Substitutions in a nanobody against a cation diffusion facilitator family transporter

The target is a cation diffusion facilitator family transporter from Rhodospirillales.

Target sequence, possibly a single domain of the protein: MRSLGVLMDRELPDSERKRVREVVLSHPEARGLHDLRTRSTGTGEHIEFHLELDPDLTLARAHDITDDIEQHLRAAFPTAEFTIHQEPAGLEDERLDHRLRR

Starting nanobody, numbered sequentially rather than by an antibody scheme: QVQLVESGGGLVQPGGSLRLSCAASGFIFKDYYMSWVRQAPGEGFEWVSSISETGIVFDGDSAKGRFTTSRDDAKNTLYLQMSNLQPEDTGVYYCATHSHGTGYRDYDSWGQGTQVTVSS

In silico complex, binder last:
Amino acid sequence: MRSLGVLMDRELPDSERKRVREVVLSHPEARGLHDLRTRSTGTGEHIEFHLELDPDLTLARAHDITDDIEQHLRAAFPTAEFTIHQEPAGLEDERLDHRLRR
Amino acid sequence: QVQLVESGGGLVQPGGSLRLSCAASGFIFKDYYMSWVRQAPGEGFEWVSSISETGIVFDGDSAKGRFTTSRDDAKNTLYLQMSNLQPEDTGVYYCATHSHGTGYRDYDSWGQGTQVTVSS
Repeated sequence: MRSLGVLMDRELPDSERKRVREVVLSHPEARGLHDLRTRSTGTGEHIEFHLELDPDLTLARAHDITDDIEQHLRAAFPTAEFTIHQEPAGLEDERLDHRLRR
Repeated sequence: QVQLVESGGGLVQPGGSLRLSCAASGFIFKDYYMSWVRQAPGEGFEWVSSISETGIVFDGDSAKGRFTTSRDDAKNTLYLQMSNLQPEDTGVYYCATHSHGTGYRDYDSWGQGTQVTVSS
């Protein structure tokens, strides 16, 4: 029996995924979150998502917002690793709207 | 119809403490993000802190380590406990409401503010 075969790569429980969304979306500048992917790893978690931010933010400000969010997440999930993808809010919705107009 | 009334400001010496309150009415307080914002004389507005509906707090640089933001949904009241105040903290302190994802600079409603003066 492989030692890692007992530790299946599963999504975190729904309550933990809800907690991630709650922390992230509690930042007043967080416009949205999507593509949340979570998995349990042998000794911790991997948490990955796309953070939607105001497209007019400076890079420095976007970095500060993301860093504040990650610090809060680390308090809630002290053994987790995070991958946060910054995205401009609104651009995806505009392209989708054009495709749905037919 | 939304009303926000700040109180608790005053004159303090450097290193002192104040507790600000914001009494809210005209909306379902427990459902709203609340923020503290300040304005020093002759300056623009500075975000101080925000607290979500569930009590998660994000602090601006000026508040980190010195100010504590809390809310009491039963009393429709937002609080800012300030400690180790310095002359740079002098200004008018406002509470404000906004929706999720609108940014802390896009406030829907503001109070009239309470003056904090830190000087020897």

All structures here are computed models of the binder with its target, so every binding outcome is a prediction, not a measurement.

The first variant changes Ile56 to Arg in the binder's CDR2, with the starting design as the reference. The modelled interface deteriorates sharply. Ile56 lies against Glu22, Val23 and Ser26 on a target helix, whereas the arginine variant cannot be placed on the target with confidence. Arginine might seem a natural partner for Glu22, but the result suggests that this spot needs compact, nonpolar packing more than a complementary charge. Ile56 stays.

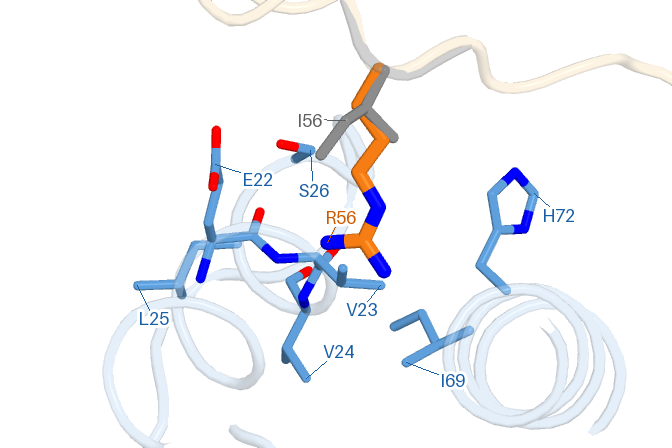
Ile56 to Arg laid onto the reference pose, with the old side chain in gray, the new one in orange and target residues, including Glu22, Val23 and Ser26, in blue. These views use one predicted model apiece and draw its polar contacts as dashes; the description keeps to bonds found in a majority of the models.

Changing Phe58 to Asn, also in CDR2, causes a large deterioration of the modelled interface. The phenyl ring touches two parts of the target at once: Ser26, His27 and Pro28, where one helix runs into a loop, and Asp68, Ile69 and His72 on another helix. With asparagine, no reliable binding arrangement emerges. A small polar amide probably cannot fill the space between these segments, and the substitution is dropped.

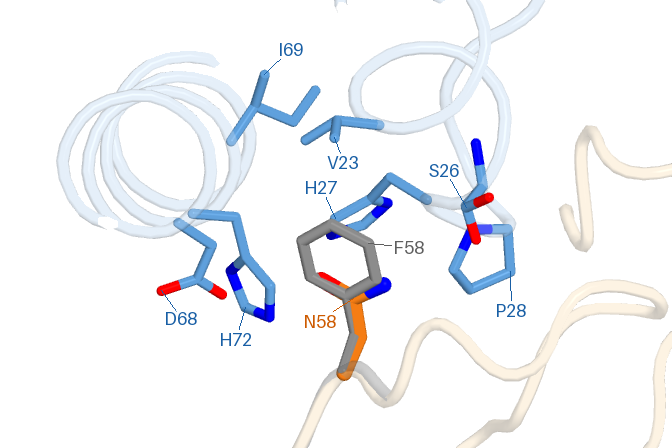
Phe58 to Asn laid onto the reference pose, among target residues Val23, Ser26, His27, Pro28, Asp68, Ile69 and His72.

Between those two CDR2 positions, Val57 to Gln leaves the modelled interface essentially unchanged. Valine hydrogen bonds to the target's His72 through its backbone, and glutamine does the same. A main-chain bond can survive a change of side chain, which likely explains the tolerance. The reference keeps Val57.

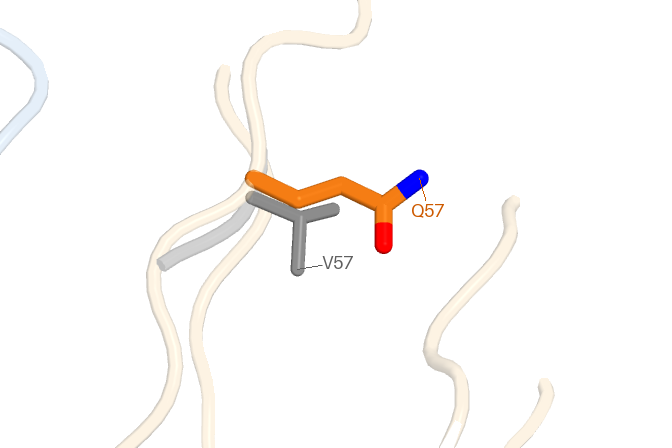
Val57 to Gln, with no target residue near enough to be drawn.

In CDR3, the next variant takes His100 to Phe, and the modelled interface is about as good as before. Histidine only grazes the target's Leu25, while the more hydrophobic phenylalanine packs against it. Elsewhere, a salt bridge appears between the binder's Asp61 and the target's Arg61. These added contacts bring no clear predicted benefit, so the substitution is not carried forward.

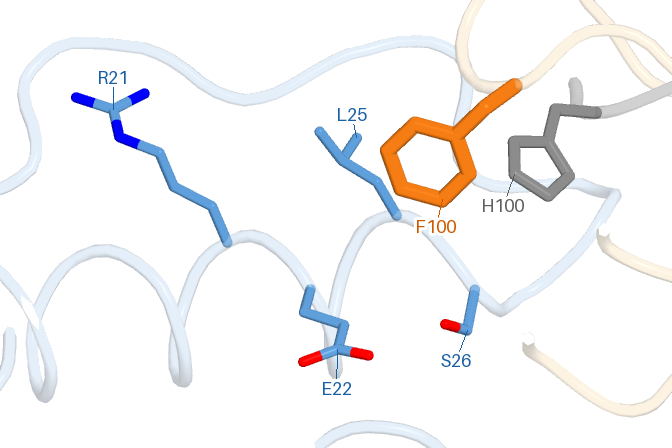
His100 to Phe beside target residues Arg21, Glu22, Leu25 and Ser26.

With His98 to Met, also in CDR3, the modelled interface improves. Histidine makes only marginal contact with the target's Pro28, and methionine settles against it. A flexible, nonpolar side chain suits the hydrocarbon face of a proline ring, so the gain plausibly comes from better coverage of a residue that the binder's framework Trp47 already touches. This variant becomes the reference.

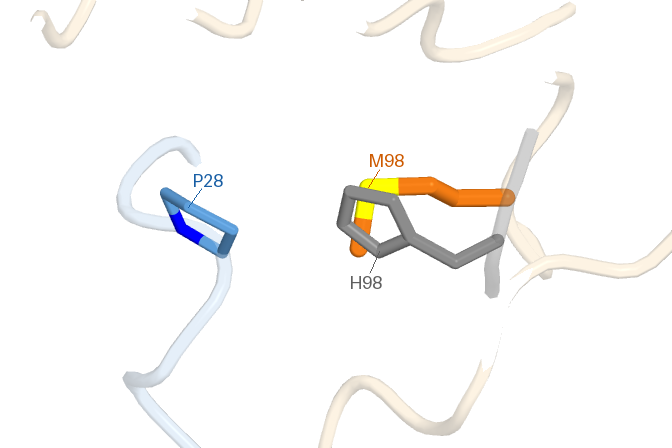
His98 to Met next to the target's Pro28.

Tyr33 to Val in CDR1 makes the modelled interface deteriorate markedly against the new reference. Tyrosine rests on the target's Ser26 and hydrogen bonds to its backbone, whereas valine hardly reaches that residue. Valine is much shorter and has no hydroxyl, and losing both the bond and the packing is the likely cost. Tyr33 is retained.

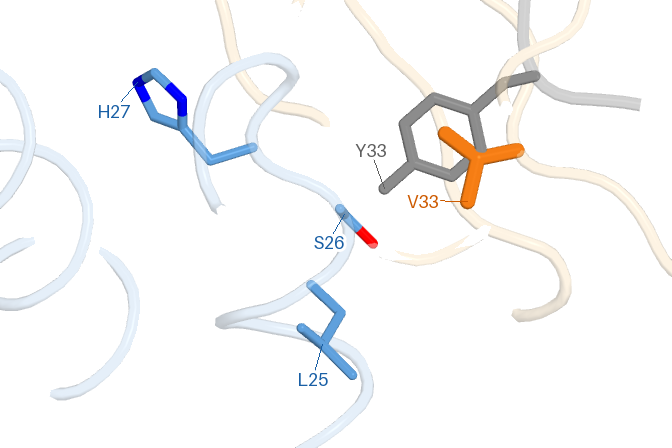
Tyr33 to Val with target residues Leu25, Ser26 and His27.

The modelled interface holds level when CDR3 takes the substitution Gly103 to Asp. Glycine lightly brushes the target's Arg31, on a strand. Although a carboxylate could in principle pair with that arginine, the aspartate finds no lasting contact with the target, and the binder's Met98 also loses its packing against Pro28. The reference remains the Met98 design.

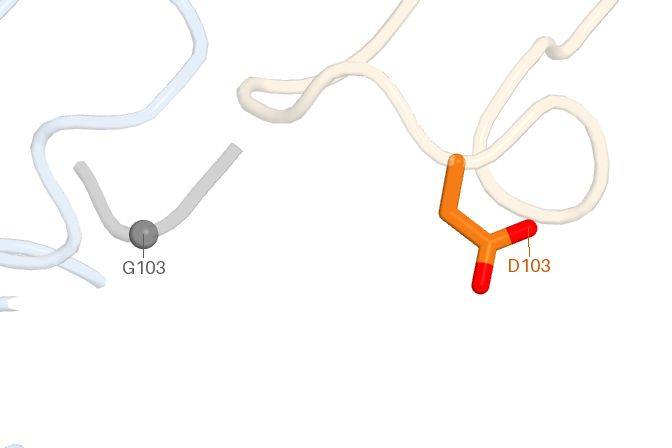
Gly103 to Asp, with the earlier binder laid onto the variant's pose and no target residue close enough to show.

Back in CDR2, Ser52 to Pro brings a severe deterioration of the modelled interface. Serine has only a glancing contact with the target's Ser26, yet the proline variant has no dependable placement on the target. So small a contact hardly accounts for the result. Proline restricts the backbone and removes an amide hydrogen, so it may distort the loop that presents the binder's Ile56 and Phe58. Ser52 stays.

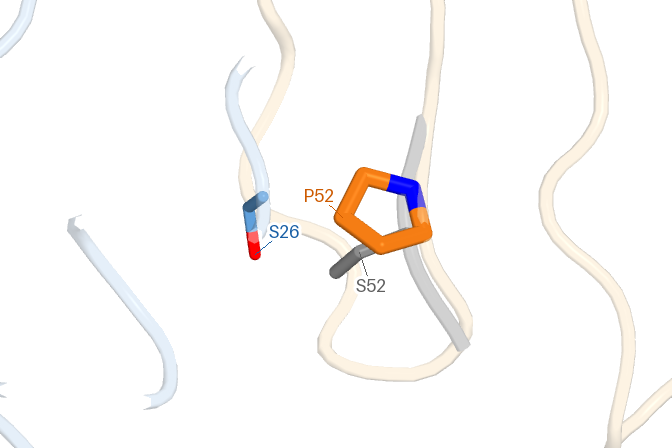
Ser52 to Pro laid onto the reference pose, near the target's Ser26.

The next CDR2 variant changes Phe58 to Tyr, and the modelled interface improves. Tyrosine keeps the ring's contacts with target residues Ser26, His27, Pro28, Asp68, Ile69 and His72, and adds a hydrogen bond to the backbone of Val23. The binder also shifts, and its Gly101 gains a main-chain hydrogen bond with the backbone of the target's Ala30. Taken with the asparagine result, this suggests that a polar group helps here provided the aromatic ring remains. The design with Tyr58 and Met98 is now the reference.

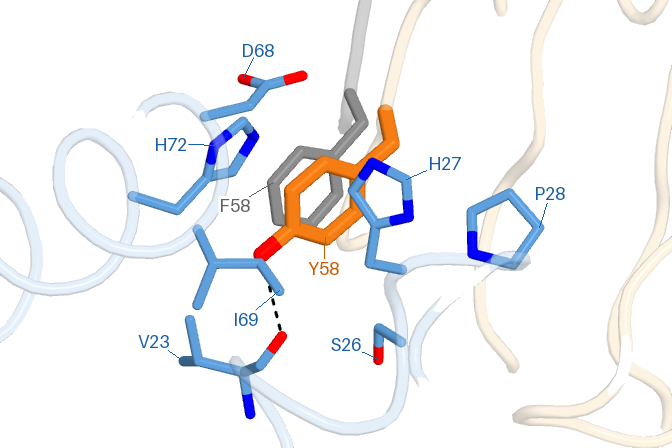
Phe58 to Tyr among target residues Val23, Ser26, His27, Pro28, Asp68, Ile69 and His72.

On this background, His100 to Gly in CDR3 causes the modelled interface to deteriorate greatly. In the current reference the histidine hydrogen bonds to the backbone of the target's Leu25, and with glycine the complex can no longer be modelled confidently. Since phenylalanine is tolerated in the earlier background, the position may need a substantial side chain more than that particular bond. Glycine could also leave this part of the loop too mobile. His100 is kept.

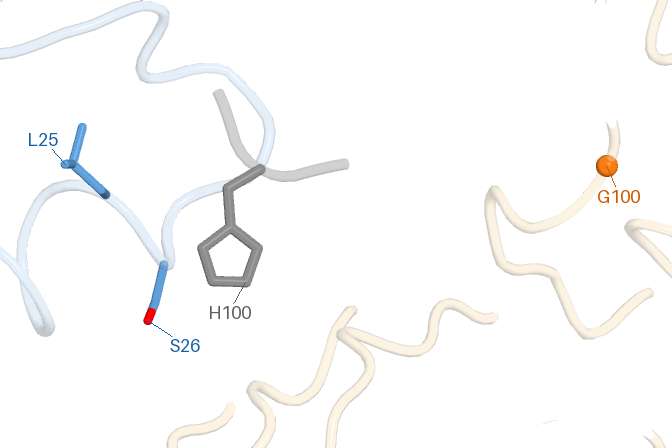
His100 to Gly laid onto the reference pose, with target residues Leu25 and Ser26.

Asp59 to His, in CDR2, makes no appreciable difference to the modelled interface. Both residues only skim the target's Asp68, so removing a negative charge near that carboxylate seems to matter little. Farther away, the binder's Tyr104 gains packing against the target's Arg31, while the bond from binder Gly101 to target Ala30 disappears. The reference keeps Asp59.

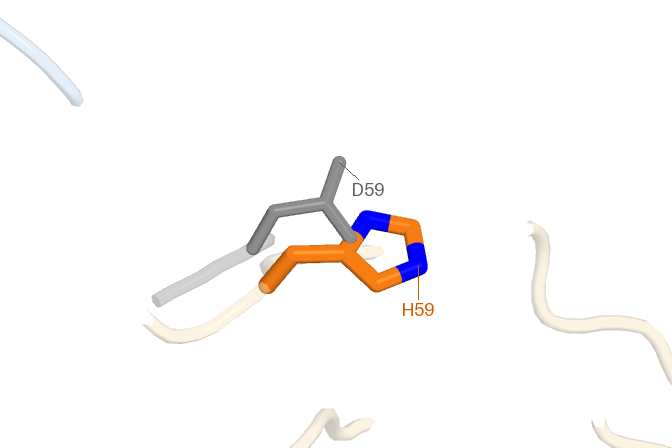
Asp59 to His, with no target residue within drawing range.

After the CDR3 substitution Arg105 to Tyr, the modelled interface is again much the same. Neither side chain holds a consistent contact with the target. The binder shifts and loses the backbone bond between its Gly101 and the target's Ala30, with no evident net cost. Exchanging a large charged residue for a large aromatic one gains nothing here, and the variant is set aside.

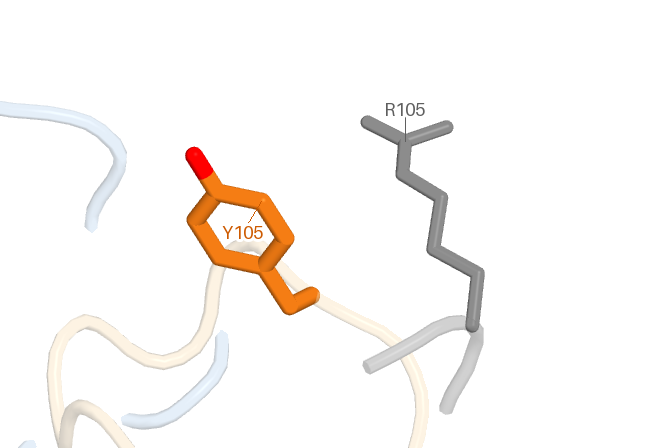
Arg105 to Tyr, with the earlier binder laid onto the variant's pose and no target residue near enough to appear.

Thr102 to Tyr, in the same loop, neither improves nor worsens the modelled interface noticeably. Threonine sits at the edge of contact with the target's Ala30 and Arg31, and the larger tyrosine engages neither in a stable way. The binder's Thr54 loses its hydrogen bond and packing with the target's Glu22, and Gly101 loses its bond to the target's Ala30. The level outcome suggests that those contacts are dispensable. Thr102 stays.

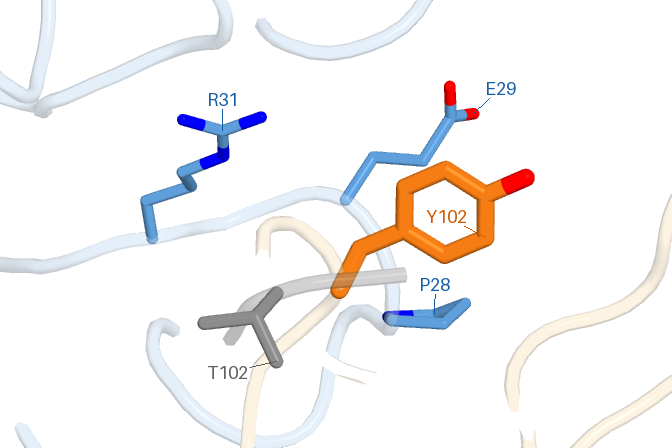
Thr102 to Tyr with target residues Pro28, Glu29 and Arg31.

In CDR1, Tyr33 to Trp produces a steep deterioration of the modelled interface. Tyrosine packs against the target's Ser26 and bonds to its backbone, while the tryptophan variant yields no trustworthy pose. Tryptophan is aromatic and can donate a hydrogen bond, but it is wider and its donor sits in a different place. With valine also faring poorly, the position appears to need the particular shape and reach of tyrosine, which is retained.

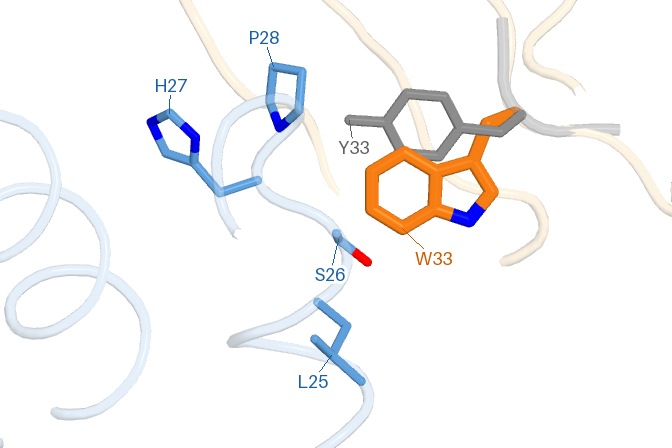
Tyr33 to Trp laid onto the reference pose, beside target residues Leu25, Ser26, His27 and Pro28.

Changing Arg105 to Gly in CDR3 improves the modelled interface. Position 105 has no persistent target contact before or after, but the binder shifts, and the neighbouring Tyr104 now packs against the target's Arg31 and hydrogen bonds to it. In exchange, the binder gives up the packing of Tyr58 on target Pro28 and the bonds from His100 and Gly101 to the target backbone at Leu25 and Ala30.

Because tyrosine at 105 also removes the positive charge and brings no benefit, charge alone is an unlikely explanation. More probably, the small size or backbone freedom of glycine lets CDR3 settle with Tyr104 against the target. The reference now carries Tyr58, Met98 and Gly105.

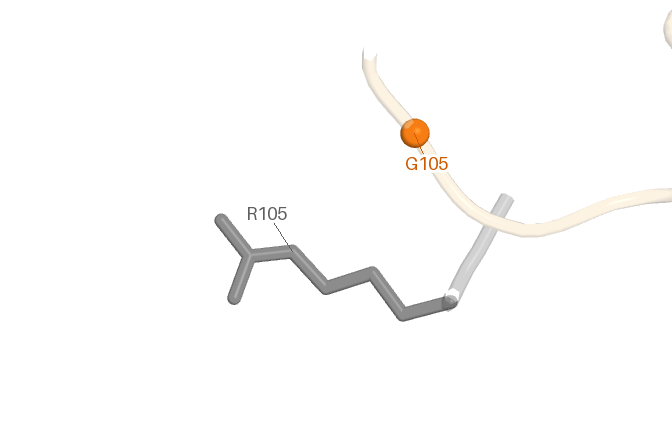
Arg105 to Gly, with the earlier binder laid onto the variant's pose and no target residue close enough to be drawn.

The modelled interface stays comparable with Val57 to Ile in CDR2. The backbone hydrogen bond to the target's His72 persists, as it does with glutamine. A polar replacement and a larger nonpolar one thus behave alike, supporting the idea that this position contributes mainly through its main chain. Val57 remains.

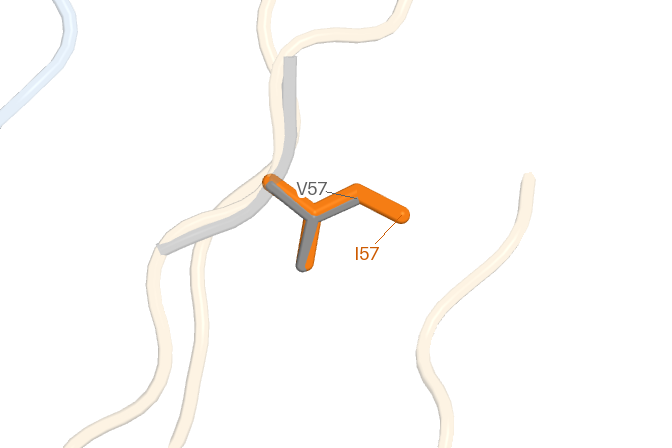
Val57 to Ile, with no target residue lying near enough to show.

With Asp106 to Asn in CDR3, the modelled interface deteriorates heavily. Neither residue has a sustained contact with the target, but the binder's Tyr104 loses its hydrogen bond to the target's Arg31, while Tyr58 regains packing against the target's Pro28. The substitution preserves size and removes a negative charge, so the carboxylate may help hold CDR3 in the shape that positions Tyr104. The contacts alone do not establish why the effect is so large. Asp106 is kept.

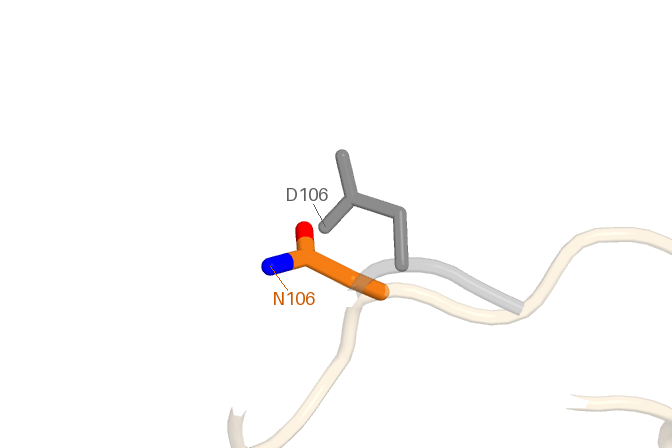
Asp106 to Asn, with the earlier binder laid onto the variant's pose and no target residue in drawing range.

Tyr104 to Val, also in CDR3, makes the modelled interface deteriorate. Tyrosine both hydrogen bonds to the target's Arg31 and lies against it, whereas valine keeps no regular contact with the target. An aromatic ring offers arginine a broad surface and the hydroxyl offers a polar partner, so valine probably suffers from having neither. The binder's Met98 picks up packing against the target's Pro28, which evidently does not compensate. Tyr104 stays.

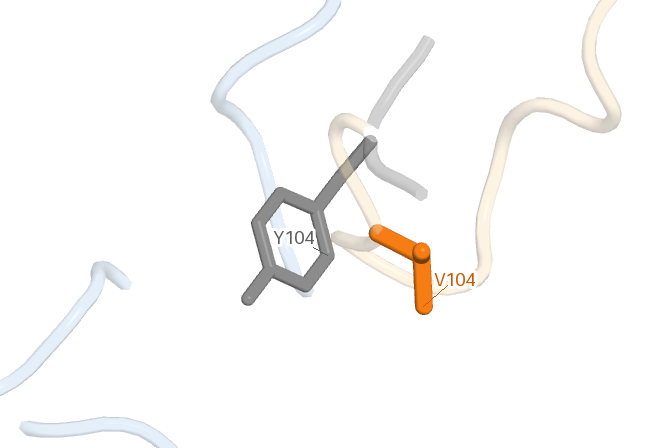
Tyr104 to Val, with the earlier binder laid onto the variant's pose and no target residue close enough to appear.

The best design overall carries three substitutions: His98 to Met, Phe58 to Tyr and Arg105 to Gly. Its modelled interface is greatly improved over that of the starting nanobody and is predicted with confidence.

Final sequence: QVQLVESGGGLVQPGGSLRLSCAASGFIFKDYYMSWVRQAPGEGFEWVSSISETGIVYDGDSAKGRFTTSRDDAKNTLYLQMSNLQPEDTGVYYCATMSHGTGYGDYDSWGQGTQVTVSS

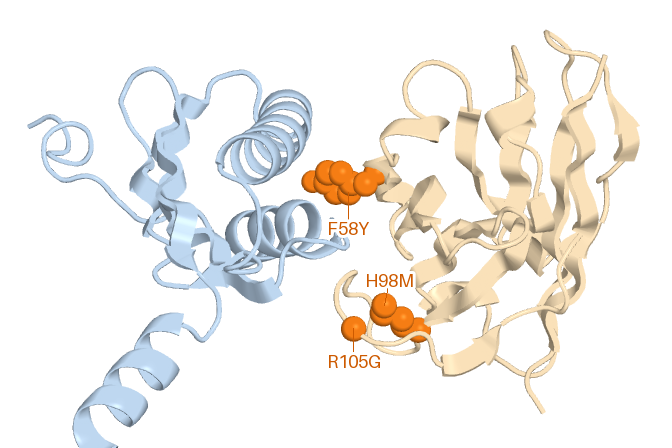
The whole final complex, with the target in pale blue, the binder in pale orange and the side chains that differ from the start as orange spheres.

Against this target, the predictions favor a binder that covers the helix ending at Ser26, the loop after it and the nearby helix bearing Asp68 and His72. Tyrosine suits binder positions 33 and 58, where it combines ring packing with a hydrogen bond to the target backbone, at Ser26 and Val23 respectively. Position 56 appears to need a nonpolar side chain such as isoleucine, which in the final model lies against target Arg19, Glu22, Val23 and Ser26. Position 57 bonds to target His72 through its backbone and accepts each side chain tried. The framework contributes too, with Trp47 against target Pro28 and salt bridges from Asp61 to target Arg61 and from Lys64 to target Asp68.

In CDR3, the predictions favor Tyr104 against the target's Arg31, followed by glycine at 105 and aspartate at 106, both of which seem to act through the shape of the loop. Gly103 adds a main-chain bond to the backbone of target Leu25. Methionine is preferred to histidine at 98, although its packing on target Pro28 is not a steady feature of the final model.

The changes to avoid in the binder, by these predictions, are valine or tryptophan at 33, proline at 52, arginine at 56, asparagine at 58 or 106, glycine at 100 and valine at 104. The bulkier or differently charged residues tried at the peripheral positions 59, 102 and 103 offer no predicted gain.